The starting design is an antibody Fv directed at a (2Fe-2S) ferredoxin domain-containing protein from Eubacteriales. Its heavy chain (HC) and light chain (LC) are numbered sequentially, and residues without a chain label belong to the target.

Target: MRISVCVGSSCHLKGSYDVIEGFKKLIEEYGVEQEVGLEASFCLGHCAEGVTIKIDDEIVTGLKGDNVRKVFEERVLPEVRK

Starting design: VH: EVQLVESGGGLVQPGGSLRLSCAASGYTDSDDYMHWVRQAPGKGLEWVARVLLSSITPSYNQKFKGRFTLSVDNSKNTAYLQMNSLRAEDTAVYYCARDFLLWWGQGTLVTVSS VL: DIQMTQSPSSLSASVGDRVTITCRSSQSVRIIYGLYGLHWYQQKPGKAPKLLIYTADLLVSGVPSRFSGSGSGTDFTLTISSLQPEDFATYFCSQDYDYRTTFGQGTKVEIK

Modelled complex:
């Protein structure tokens, strides 16, 4: 499973570093380093409301540092832990 | 998709001036930096300057100390590098780049020679 | 300015080899937890540089997975796990931690 975080200039200004930090911490916390890969992307679009990410082929918008855990636990963890 | 095209390079004598242009097409984002990076023949990369396009706020590599000036015409999606008092060591390919140096133009060659 | 020193300056390797290139910064480039303002580029002759690795260890989407980055503090490594013919190029590290980008001197990778 792959999470791509938008690091383009618009998403950077909306806090892409905090989102990356959050996912790095959660991947370590849940011990899923072998199941979840984290990468950077520069052109996902939809950055008006927050940071945009892609989970495999799905675009997810509106991320910030304070909702990263919710997104990870709802969209990523169930697919990894089944 | 962003495309960047540099122009304005050429042959100039020492002490002369040139103005380079970087025209952007496709996707544009006002919350972006535009950079100039140069590379002397057979040498490494050297950052020259950047400008935040939304506020037209430039920052310069101090090495060039007042010889180079950035400007922007947002109505044309074009940034400019004015280079004055050129020296032989300014001979290089000059690239423009955007999006944290992800998108690069093809470069324009500046040759400073008698 | 933060100086970036690469090692080696050049190397020759065969297709299939594991290649490592190191980059050392003159001071820490740590932004926050697990994030470093250090990036890796590939440049082929006559072409503009191409970004491979963002913030030390994040692979840029679309870059082959044989490329990886690691390191912390002042010491960073780019690894090519199995060298391919298209990987002969010059590789640069850069930092943008202090708002003034500086580049390493480059490492030329030649295929035997």

HC CDR-H1 and CDR-H3 cover the target from G8 to L13 and reach F42. LC CDR-L1 lies along the helix bearing Y17, I20, E21 and K24, while CDR-L2 makes backbone hydrogen bonds with the strand at A40. All structures and changes in binding described here are computed, and none has been checked by experiment.

Trial 1 makes HC D29G, removing a CDR-H1 aspartate that only grazes S10. The variant ranks about level with the starting design, which remains the parent. Glycine makes no steady contact, HC D31 gains hydrogen bonds to S10, and HC F100 loses F42. The aspartate appears to contribute little here.

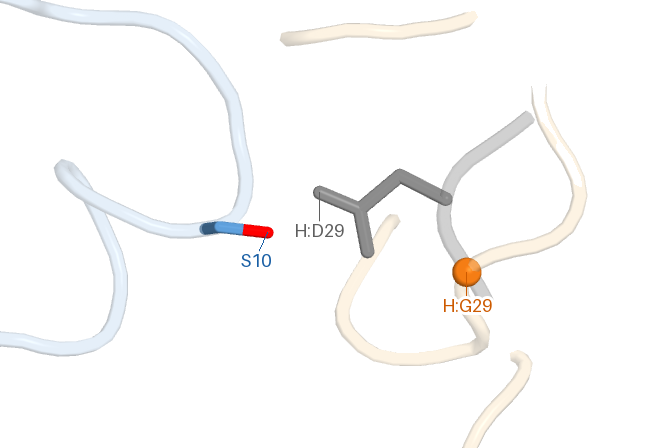
HC D29G beside target S10, with the old side chain gray, the new one orange and target residues blue. Each close-up shows one of several predicted models, with close polar atoms joined by dashes; some don't hold up in repeat predictions, and the text doesn't count them.

Trial 2 combines HC D99K with LC Y33R/L58D. HC D99 hydrogen-bonds to S9 and touches F42, LC Y33 rests on E21 and K25, and LC L58 covers I20, E39 and A40. The variant ranks worse and is dropped. Its placement is too uncertain to read contacts from, although an aspartate between nonpolar I20 and acidic E39 is a plausible liability.

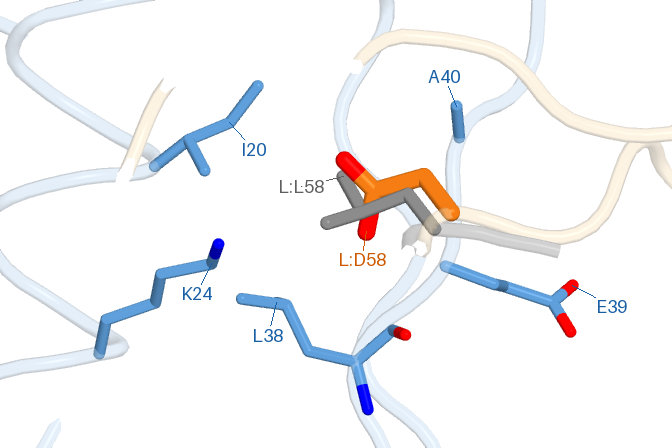
LC L58D, overlaid on the parent's pose, with target I20, K24, L38, E39 and A40.

In trial 3, HC Y33A accompanies LC L58H/S61N. HC Y33 brushes S9, LC L58 lies on I20 and the strand, and LC S61 pairs its backbone with A40. The set is computed to be unfavorable, so the parent stays. No reliable pose emerges. Disturbing CDR-L2 along the strand may be responsible, but the substitutions cannot be separated.

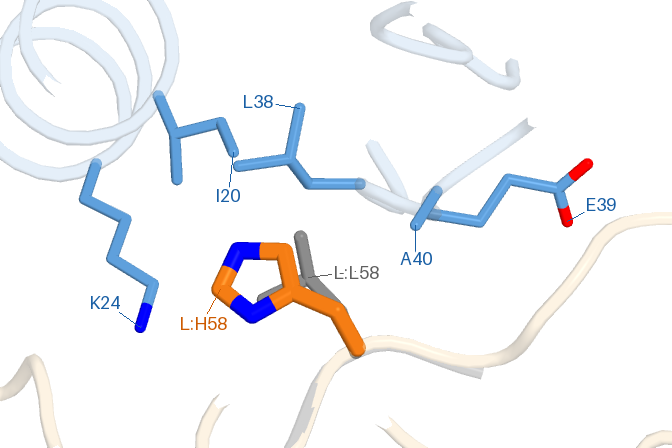
LC L58H on the parent's pose, shown with target I20, K24, L38, E39 and A40.

Trial 4 tests HC F100R, at a CDR-H3 phenylalanine that lies against G8, S9, H12 and F42. The modelled interface improves greatly, and this variant becomes the parent. Arginine keeps contact with H12 and hydrogen-bonds to both H12 and Y17. Its long chain and polar tip probably satisfy groups that a phenyl ring can only cover.

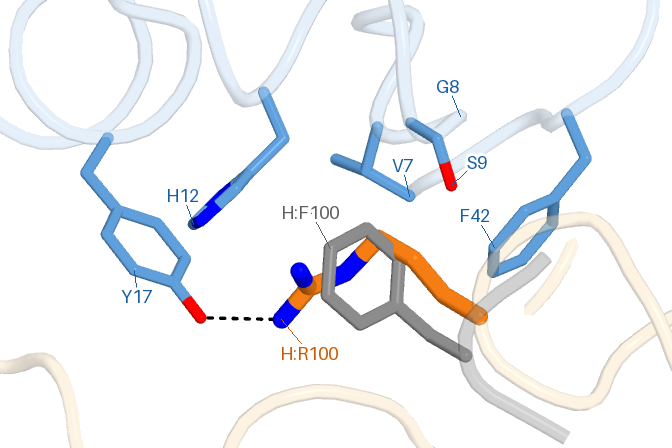
HC F100R among target V7, G8, S9, H12, Y17 and F42.

Trial 5 joins HC D31P to LC L59R/V60Q. HC D31 touches L13, LC L59 makes a backbone hydrogen bond with A40, and LC V60 rests on F42. Predicted affinity is far lower, and the set is discarded. Without a dependable pose the cause is open: proline could distort CDR-H1, or glutamine could be a poor partner for F42.

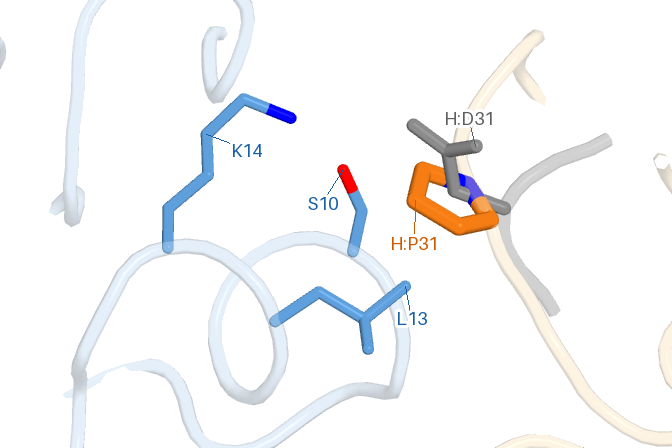
HC D31P, superimposed on the parent's pose, near target S10, L13 and K14.

Trial 6 introduces HC D99N and LC G37E/T101V. HC D99 bonds to the S9 backbone and touches F42, while neither LC residue has a steady target contact. The variant ranks better, and all three substitutions carry forward. Asparagine keeps the S9 bond without a charge, LC E37 packs against and hydrogen-bonds to Y17, and LC V101 remains out of contact. The added Y17 bond is a likely contributor, though it is not tested alone.

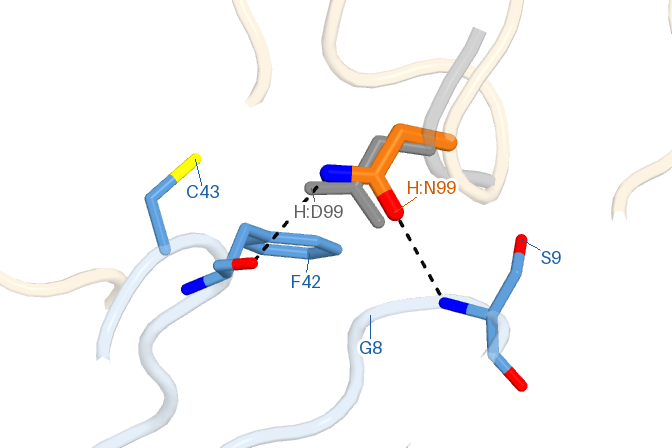
HC D99N with target G8, S9, F42 and C43.

Trial 7 makes LC L35E, where leucine sits on the helix against Y17, I20 and E21. The modelled interface deteriorates sharply, and leucine is retained. Glutamate forms a salt bridge with K24 but also comes close to the like charge of E21, and LC Y33 loses its contacts with K25 and E28. The salt bridge evidently cannot repay the repulsion and the lost nonpolar packing.

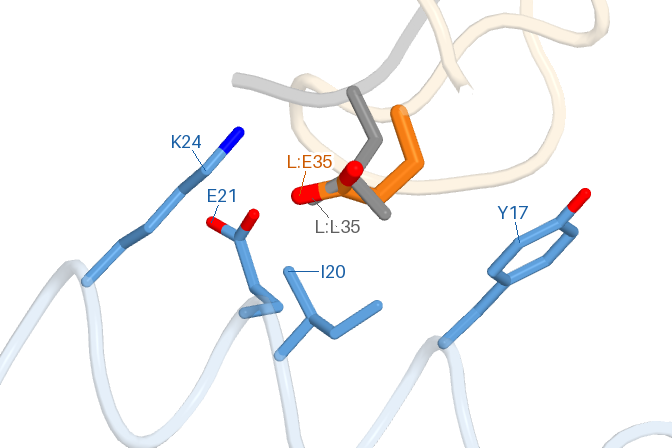
LC L35E facing target Y17, I20, E21 and K24.

Trial 8 applies LC I32L/E37P/L58N. LC I32 touches Y17 and E21, LC E37 bonds to Y17, and LC L58 covers I20, E39 and A40. This combination ranks far worse and is set aside. The pose shifts: LC L32 meets I20, proline loses Y17, and asparagine only skims A40. CDR-H1 gains contacts, including a salt bridge from HC D31 to K14, but HC R100 leaves H12. Weakening several LC anchors together probably lets the whole Fv slide.

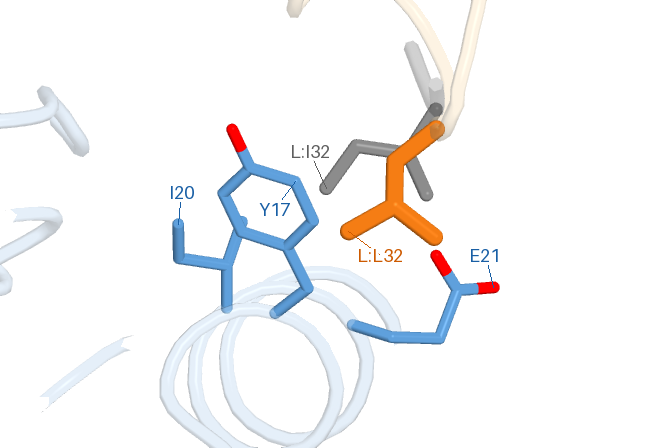
LC I32L with target Y17, I20 and E21, the parent overlaid on the variant's pose.

Trial 9 pairs HC D31N/R100I with LC I32R. HC D31 touches L13, and LC I32 touches Y17 and E21. HC R100 lies along G8, S9 and H12, bonding to H12, Y17 and the V7 backbone. Predicted affinity is essentially unchanged, so the parent stands. HC N31 makes a backbone bond with S10, HC I100 touches only F42, and LC R32 adds salt bridges to D18 and E21. Gains and losses may be cancelling.

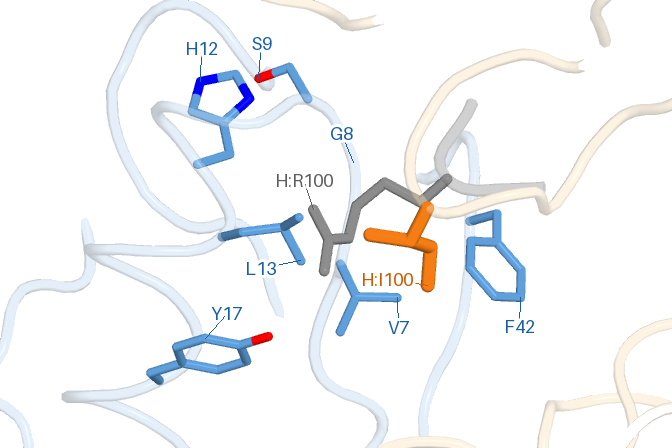
HC R100I amid target V7, G8, S9, H12, L13, Y17 and F42.

Trial 10 takes LC I32R alone, again replacing the isoleucine on Y17 and E21. The substitution is computed to be favorable and enters the parent. Arginine preserves that packing while pairing with D18 and E21, so positive charge seems to suit this acidic side of the helix. By comparison, the HC pair in trial 9 carried a cost, plausibly from losing the hydrogen bonds of HC R100.

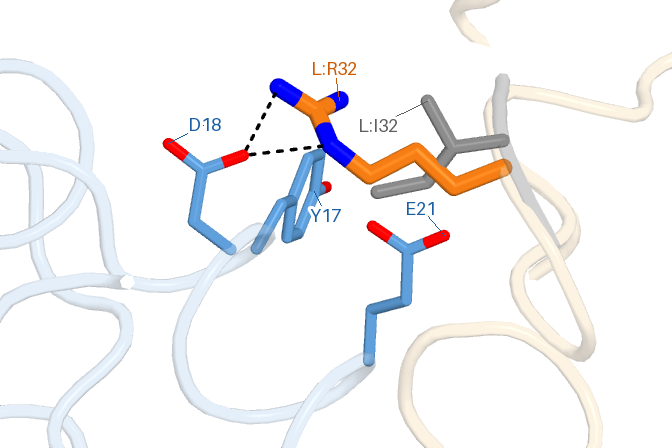
LC I32R beside target Y17, D18 and E21.

Trial 11 brings together HC L102A and LC G34S/L35V. HC L102 touches F42, the LC G34 backbone bonds to K24, and LC L35 rests on Y17, I20 and E21. The modelled interface improves, giving a new parent. The smaller alanine and valine keep the same partners, serine adds hydrogen bonds to E21, and HC N99 gains packing and a hydrogen bond at F42, although LC R32 gives up its E21 salt bridge. A closer fit may explain the gain, which belongs to the set as a whole.

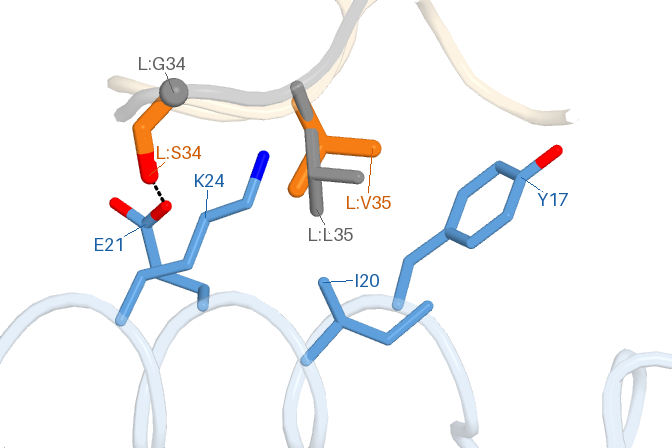
LC G34S/L35V against target Y17, I20, E21 and K24.

Trial 12 combines HC R100T with LC Y54M/S61A. HC R100 bonds to H12 and Y17. LC Y54, a framework residue, contacts V7, Y17, A40 and F42 and also bonds to Y17, while LC S61 engages E39, A40 and S41. These changes are expected to hurt and are not kept. Threonine bonds to V7 and S9 instead, methionine loses Y17, and alanine retains only the A40 backbone bond. The loss of hydrogen bonds around Y17 is one likely cause.

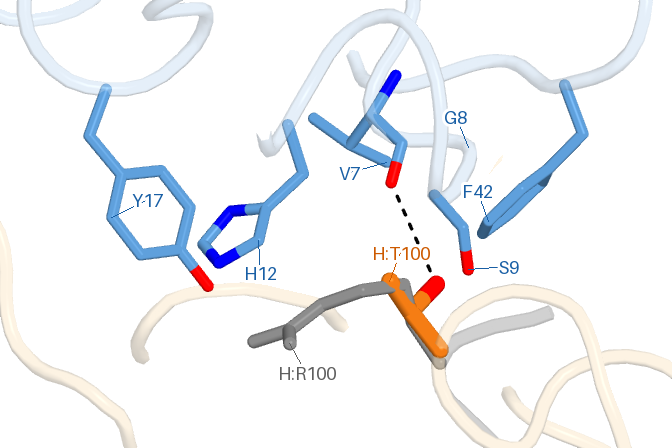
HC R100T with target V7, G8, S9, H12, Y17 and F42.

Trial 13 makes LC Y33H/V35Y/V60G. The LC Y33 backbone bonds to E21, LC V35 sits on Y17, I20 and E21, and LC V60 touches F42. Predicted affinity is much lower, and the parent is unchanged. Histidine keeps the backbone bond, but glycine loses F42. The new tyrosine still touches Y17 and I20, yet LC E37 and LC Y54 both lose their bonds to Y17, suggesting that the larger ring crowds this site.

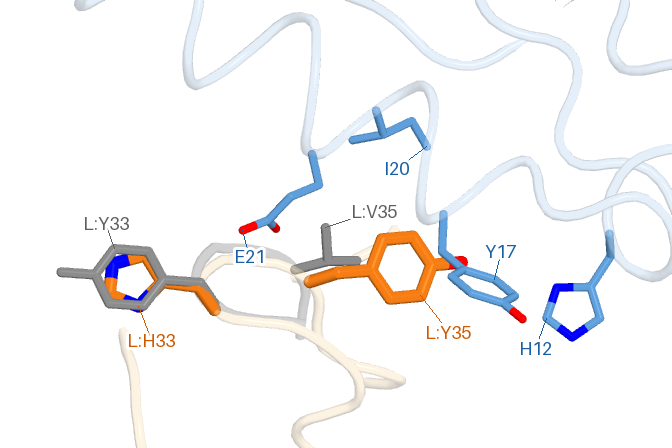
LC Y33H/V35Y near target H12, Y17, I20 and E21.

Trial 14 tests HC D29Q with LC Y54E/D57G. HC D29 now hydrogen-bonds to S10, LC Y54 spans V7, Y17, A40 and F42, and LC D57 forms a salt bridge with K24. The variant ranks worse and goes no further. Glutamine hardly reaches S10, glycine abandons K24, and HC R100 loses its H12 bond. Glutamate still bonds to Y17 but no longer packs on it or on F42, which suggests that the aromatic ring at LC 54 matters as well as its hydroxyl.

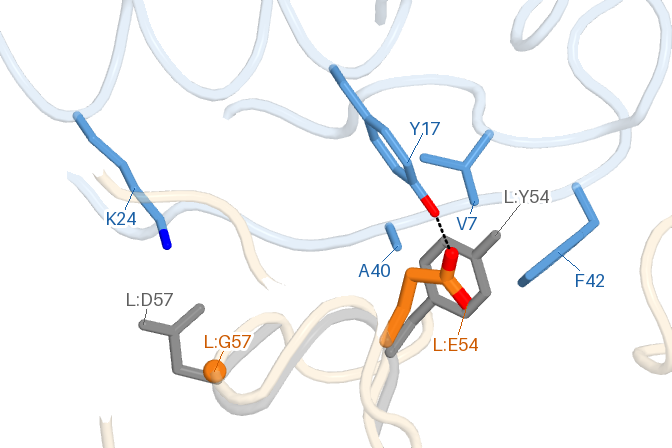
LC Y54E/D57G with target V7, Y17, K24, A40 and F42.

Trial 15 joins HC N99G to LC D57E/L58W. HC N99 bonds to the backbones of S9 and F42, LC D57 pairs with K24, and LC L58 fits against I20, L38, E39 and A40. The set is computed to be strongly unfavorable and is dropped. Glutamate preserves the salt bridge, but glycine forfeits the hydrogen bonds, and tryptophan trades E39 and A40 for K24. Bonds from HC R100 to H12 and LC S34 to K24 also disappear. Both the missing amide and the bulky indole could contribute.

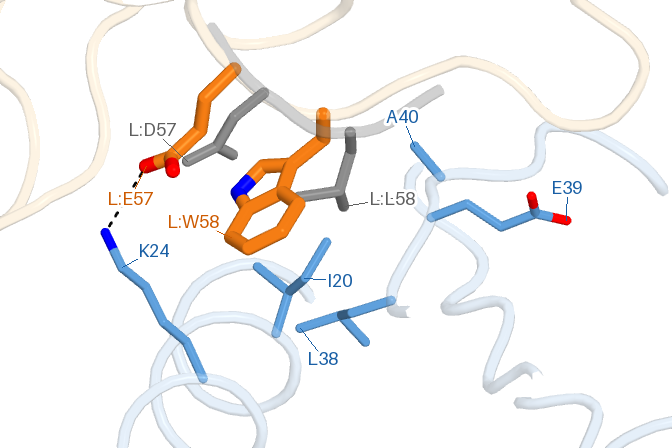
LC D57E/L58W beside target I20, K24, L38, E39 and A40.

Trial 16 applies LC I31V/Y33T/S34G. LC I31 touches Y17, the LC Y33 backbone bonds to E21, and LC S34 bonds to E21 and K24. The variant ranks about the same, leaving the parent in place. Valine keeps Y17, and glycine keeps only K24. Threonine adds a hydrogen bond to E21 and packs on E21 and K25, perhaps making up for the lost serine.

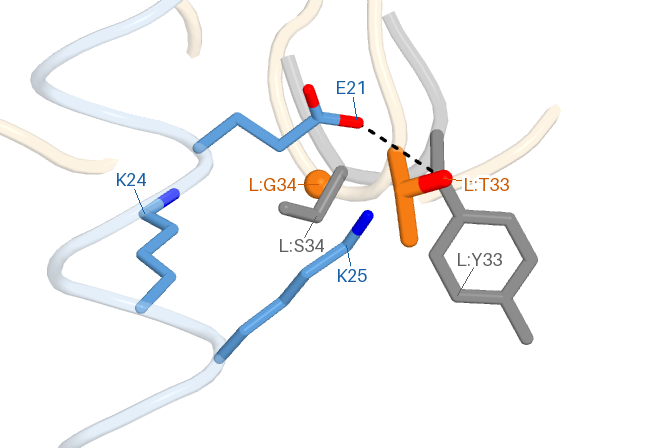
LC Y33T/S34G with target E21, K24 and K25.

The best design is the parent from trial 11, carrying HC D99N/F100R/L102A and LC I32R/G34S/L35V/G37E/T101V. It ranks far better than the start, and its interface is predicted with confidence.

Final design: VH: EVQLVESGGGLVQPGGSLRLSCAASGYTDSDDYMHWVRQAPGKGLEWVARVLLSSITPSYNQKFKGRFTLSVDNSKNTAYLQMNSLRAEDTAVYYCARNRLAWWGQGTLVTVSS VL: DIQMTQSPSSLSASVGDRVTITCRSSQSVRIRYSVYELHWYQQKPGKAPKLLIYTADLLVSGVPSRFSGSGSGTDFTLTISSLQPEDFATYFCSQDYDYRVTFGQGTKVEIK

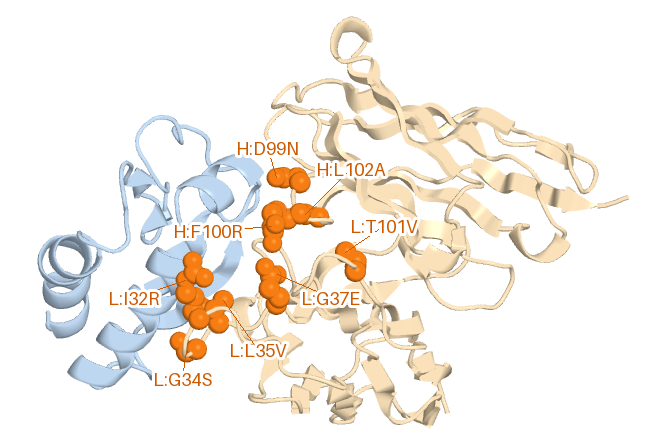
The final complex, with the target pale blue, the binder pale orange and side chains that differ from the start as orange spheres.

Against this target, the predictions favor surrounding Y17 with both packing and hydrogen bonds. The clearest single gains come from arginine at HC 100, reaching H12 and Y17, and at LC 32, facing D18 and E21. LC 35 suits a modest aliphatic side chain over Y17 and I20. Evidence from combined substitutions also supports tyrosine at LC 54, glutamate at LC 37, asparagine at HC 99, an acid at LC 57 opposite K24, and leucine and valine at LC 58 and 60 along the strand and F42. HC 29 and LC 31, 33 and 34 appear more tolerant.

The predictions most clearly disfavor an acid at LC 35, next to E21. Less certainly, they argue against bulky rings at LC 35 or 58, polar residues at LC 58, and short side chains that give up the hydrogen bonds at HC 99 and 100.